# Fitting a helical minibinder to an Rrf2 family protein

How can a binder satisfy greasy side chains, charged loops and exposed backbone all at once? This site on a bacterial Rrf2 family protein presents all three, and any polar group that gives up water to join the interface needs a suitable new partner.

The target sequence: MKISTKGRYALRMMLEFALHPDECTKINQVAKRQQISEKYLEQIVTILSRAGYVKSMRGAQGGYMLTKEPSEYTVGMILRLTEGSLAPVACLDADEPCGRSSTCVTLDVWRQLNDAINQVVDHVTLADLVKEQLAKPGYTLL

The starting 93-residue minibinder: LQALLIRTDEAEYGFKLINRAIQREKVLRISRLEDEIEAAGGVGAEEKRRQIRALEREMRRVKRAADKVYRVFKRIRDRLVELIEEEKAAAAQ

All structures here are computed, and every verdict on binding comes from a predicted score for the interface, not a measurement. Each design mutates the best design so far and is compared with it.

## The acidic loop and the target's tail

Problem: On the binder's second helix, Y70 hydrogen bonds to target D22. What does Y70T do?

Solution: It scores below the start and is dropped. No reliable pose emerges, but threonine's hydroxyl probably cannot reach as far as tyrosine's.

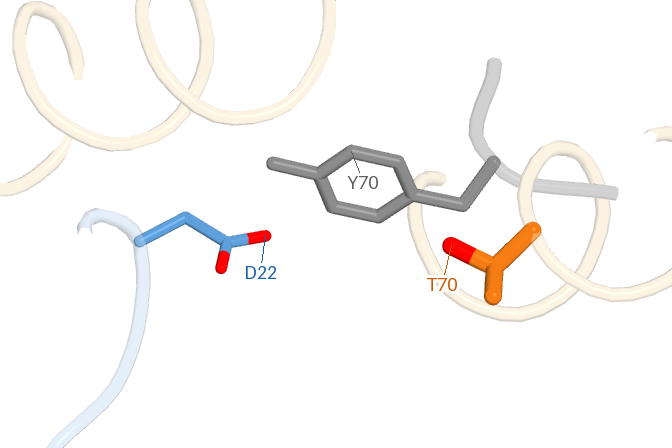
Y70T near target D22, with the old side chain gray, the new one orange and target residues blue. Throughout, dashed lines are the polar contacts of just the one model drawn; only those that persist from model to model count as bonds in the text.

Problem: R20, on the first helix, lies against target P21 and D22, forms a salt bridge with E69, and hydrogen bonds to the backbone of P21, L66 and K68. How does R20T fare?

Solution: Computed binding goes down sharply, so arginine stays. Without a trustworthy pose, the cause is uncertain. Threonine branches close to the backbone and may fit this helical position poorly.

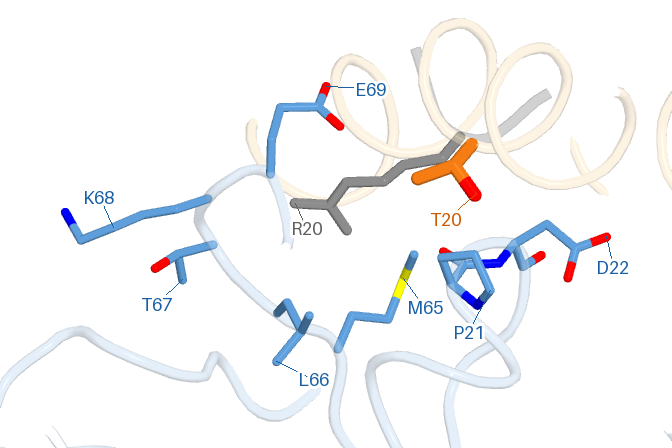
R20T with target P21, D22 and M65 through E69.

Problem: Binder D9 only grazes L134, Y139, T140 and L141 near the target's C terminus. What follows from D9N?

Solution: The mutation is predicted to be advantageous and is carried forward. N9 hydrogen bonds to the backbone of target L134, Y139 and L141, and rests against L134 and Y139. The likely reason is that asparagine can donate hydrogen bonds to backbone carbonyls, which the similarly sized but charged aspartate cannot.

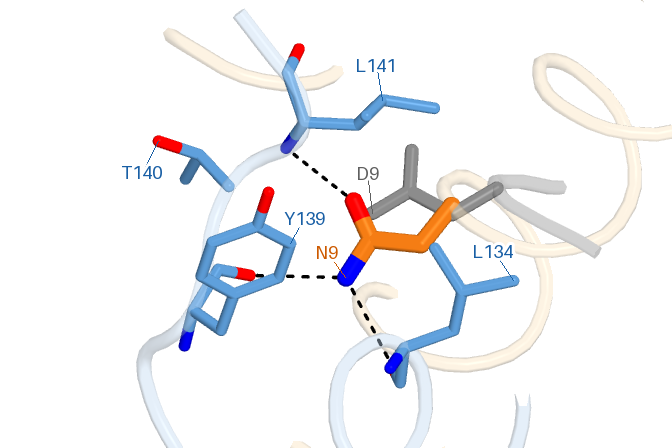
D9N with target L134, Y139, T140 and L141.

Problem: Binder Y13 nestles among target L19, P21, V130, L134 and L141 and hydrogen bonds to the A18 backbone. Binder N19 hydrogen bonds to target D22. What about Y13K/N19D?

Solution: The pair is far inferior by the score and is discarded, with no dependable pose to inspect. Lysine may put charge into a hydrophobic pocket, and aspartate may repel target D22, but their effects cannot be separated.

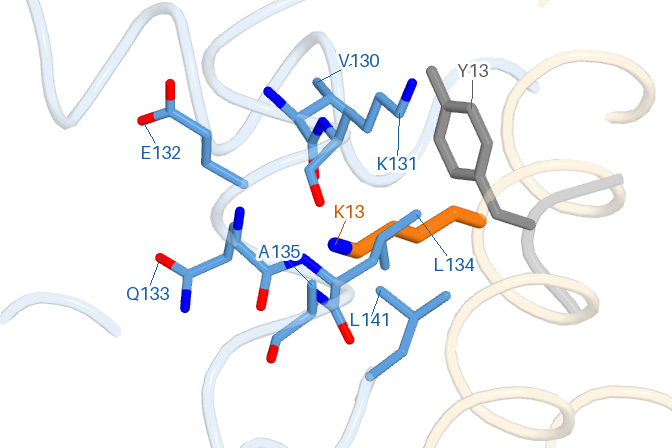
Y13K laid onto the earlier design's pose, with target V130 through A135 and L141.

## The middle of the first helix

Problem: Binder R20 still touches target P21 and D22 and pairs with E69. What happens when R20G removes the side chain?

Solution: Computed binding goes up substantially, and R20G is kept. G20 makes little contact itself, but binder L17 now meets target P70, and binder R24 settles against target T67 and K68. Glycine may let the helix sit closer, in a way that neither arginine nor branched threonine allows.

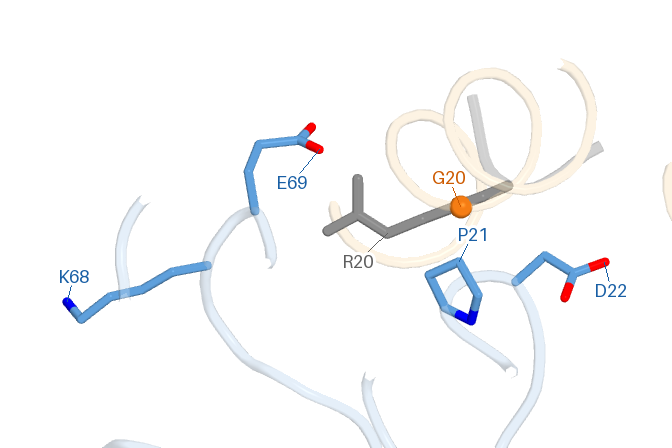
R20G with target P21, D22, K68 and E69.

Problem: Binder R24 runs along target T67, K68 and E69, forming a salt bridge with E69. What does the charge reversal R24E bring?

Solution: It scores far below the best design so far and is rejected. E24 touches only target M65. The acidic target E69 probably repels it, costing both the salt bridge and the packing along that loop.

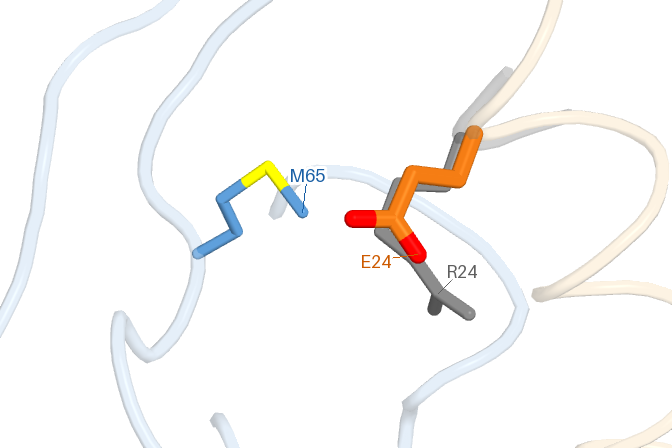
R24E near target M65, with the old binder laid onto the new pose.

Problem: Binder N19 touches target D22 and hydrogen bonds to it. How does N19Y compare?

Solution: This is predicted to be severely damaging, so asparagine remains. Y19 still contacts target D22 but makes no hydrogen bond. The large aromatic ring may be awkward beside a carboxylate that prefers water or compact polar neighbors.

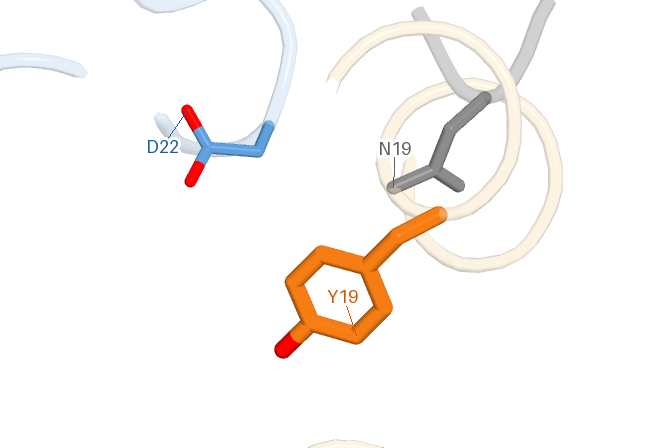
N19Y beside target D22.

## The second helix and its neighbors

Problem: Binder M59 leans on M57 in a target strand. What is the effect of M59Y?

Solution: Computed binding goes down, and methionine is retained. Y59 has no lasting contact with the target, although binder I30 picks up target M57. Flexible methionine plausibly adapts to this surface more easily than a rigid ring.

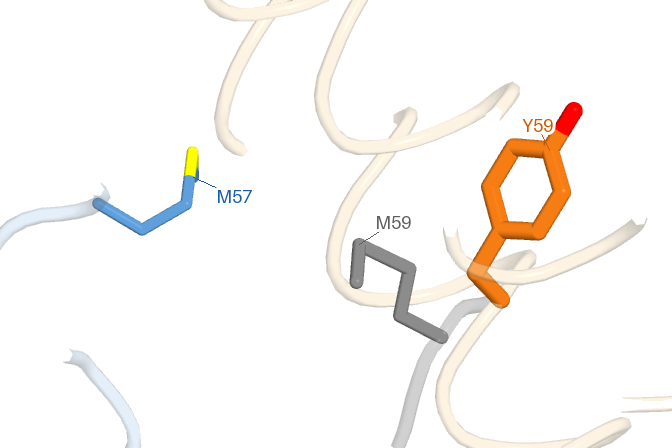
M59Y near target M57.

Problem: Binder E12 contacts target L141, while R77 on the second helix contacts target T140. Where does E12A/R77Q rank?

Solution: It scores above the best design so far and takes its place. A12 merely brushes the target's tail, whereas Q77 lies against T140 and L142 and hydrogen bonds to the backbone of L141 and L142. An amide, both donor and acceptor, may again suit exposed backbone, though neither mutation is tested alone.

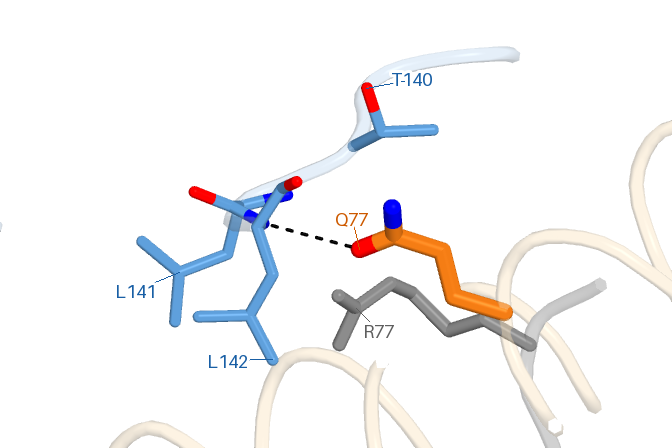
R77Q with target T140, L141 and L142.

## Along the length of the first helix

Problem: Binder N19 now touches target D22 without a hydrogen bond, and binder E25 has no regular partner on the target. What does N19H/E25R change?

Solution: Computed binding holds about level, and the pair is not adopted. H19 keeps the contact with target D22, and R25 stays off the interface. Histidine, smaller and more polar than tyrosine, may be easier to accommodate, although the two mutations could offset each other.

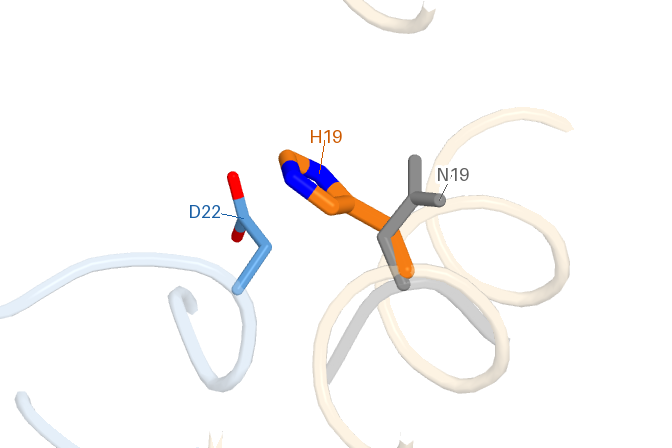
N19H beside target D22.

Problem: Binder I30 only skims target M57. How does the larger side chain of I30W do?

Solution: The score is essentially unchanged, so isoleucine stays. W30 does rest on target M57, a reminder that an added contact need not improve predicted binding.

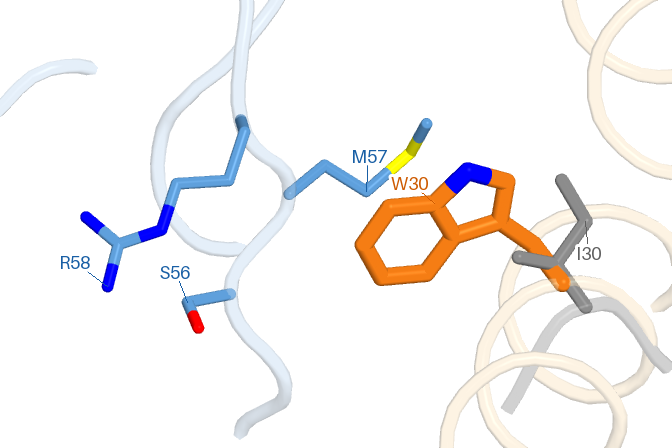
I30W with target S56, M57 and R58.

Problem: Binder L17 sits against target P70. What comes of shortening it with L17A?

Solution: The mutation is predicted to be tolerated, with no clear gain, and is left out. A17 loses target P70 and scarcely reaches P21, while binder Q23 gains contact with target D22. The leucine's contribution appears small or replaceable.

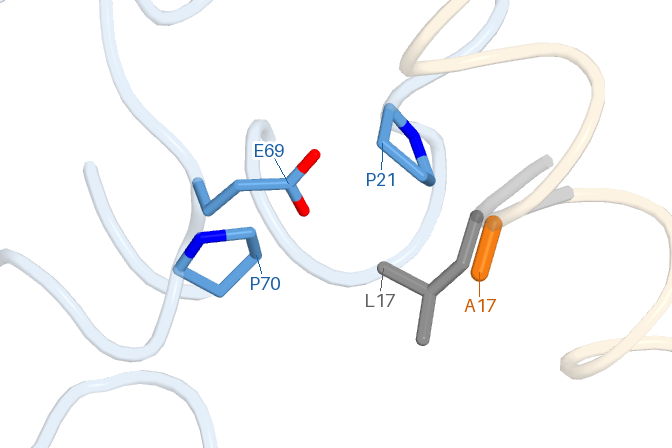
L17A with target P21, E69 and P70.

Problem: Binder Q2 touches target P137 and hydrogen bonds to the G138 backbone. Binder K16 forms salt bridges with target D22 and E23, hydrogen bonds to H20, and contacts P21 and L141. How does Q2E/K16F score?

Solution: The pair is expected to hurt and is set aside. E2 keeps its backbone bond but loses target P137. F16 lies against target P21, D22, L141 and L142 with none of lysine's polar bonds. Losing a positive charge beside the acidic loop is a plausible cause, but Q2E may contribute.

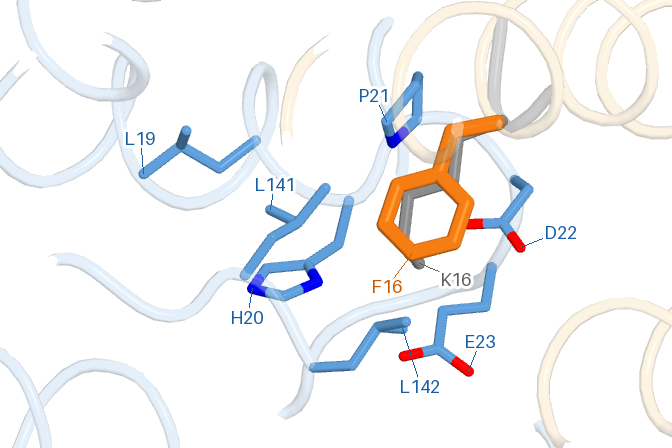
K16F with target L19 through E23, L141 and L142.

Problem: Binder I6 rests on target A135. What does the polar replacement I6Q do?

Solution: The two designs score about alike, and isoleucine is kept. Q6 also contacts target A135, suggesting that this spot does not require a strictly hydrophobic partner.

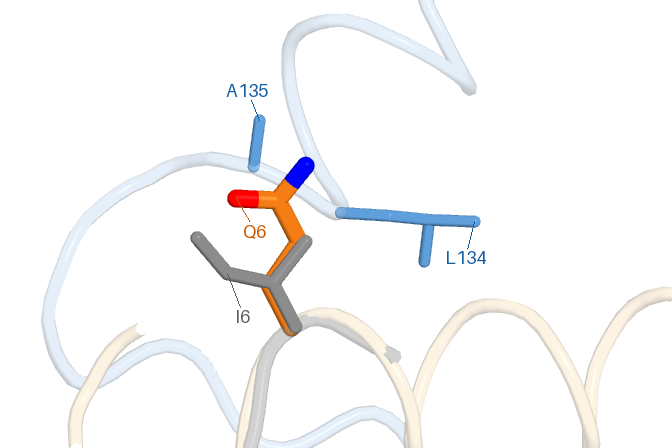
I6Q with target L134 and A135.

Problem: With E12A/R77Q in place, binder R24 still lines target T67 through E69 and pairs with E69. How does R24E fare in this setting?

Solution: It is inferior by the score, so arginine stays. E24 again reaches only target M65. A salt bridge appears between binder D35 and target R58, but apparently does not make up for placing like charges together at target E69.

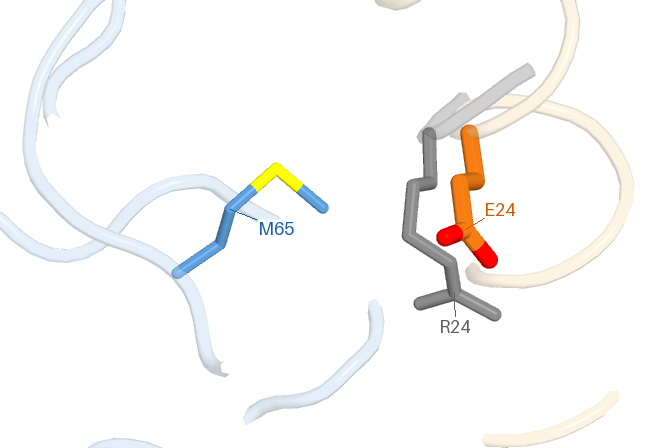
R24E and target M65, with the old binder laid onto the new pose.

Problem: Binder A21 is just within reach of target E69. What does adding a hydroxyl through A21S do?

Solution: Computed binding hardly moves, and alanine remains. S21 makes the same faint contact, with no hydrogen bond to the target.

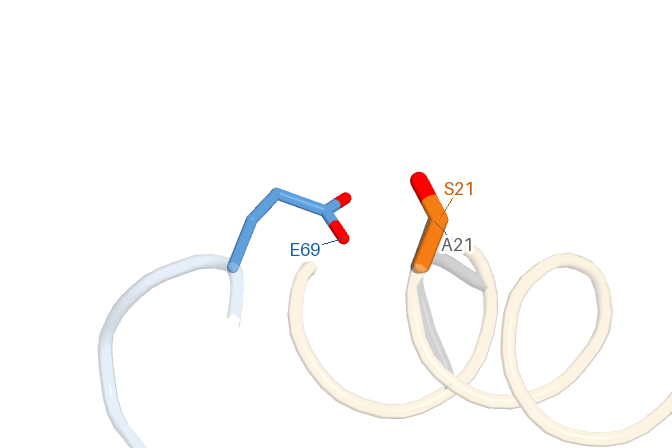
A21S near target E69.

## What this target wants from a binder

The best design overall carries D9N/E12A/R20G/R77Q. It scores far above the start, and its interface is predicted with confidence.

Its sequence: LQALLIRTNEAAYGFKLINGAIQREKVLRISRLEDEIEAAGGVGAEEKRRQIRALEREMRRVKRAADKVYRVFKRIQDRLVELIEEEKAAAAQ

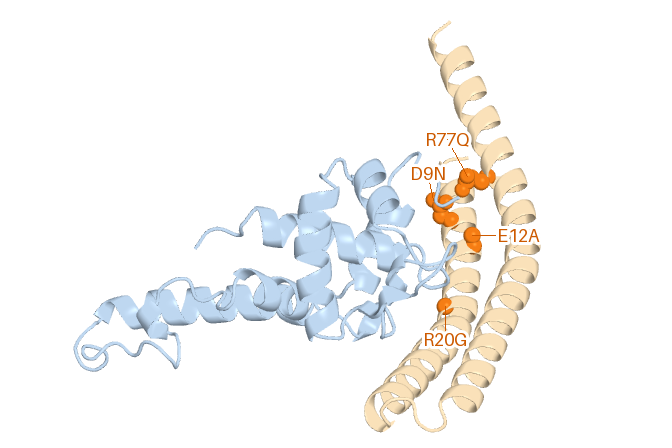
The final complex, with the target pale blue, the binder pale orange and side chains that differ from the start as orange spheres.

Along the target's tail, the predictions favor neutral amides that bond to backbone: asparagine at binder position 9, and glutamine at 77 together with alanine at 12. They favor glycine at position 20 and a positive arginine at 24, facing target E69. The modelled interface also rests on aromatic Y13 in the hydrophobic pocket and positive K16 beside target D22 and E23, though these two binder residues are changed only alongside other mutations. Tyrosine's long reach at 70, flexible methionine at 59 and a modestly sized polar residue at 19 complete the preferred set.

The predictions disfavor threonine at binder positions 20 and 70, glutamate at 24, and tyrosine at 19 and 59. Positions 6, 17, 21 and 30 accept the mutations tried with little change in computed binding.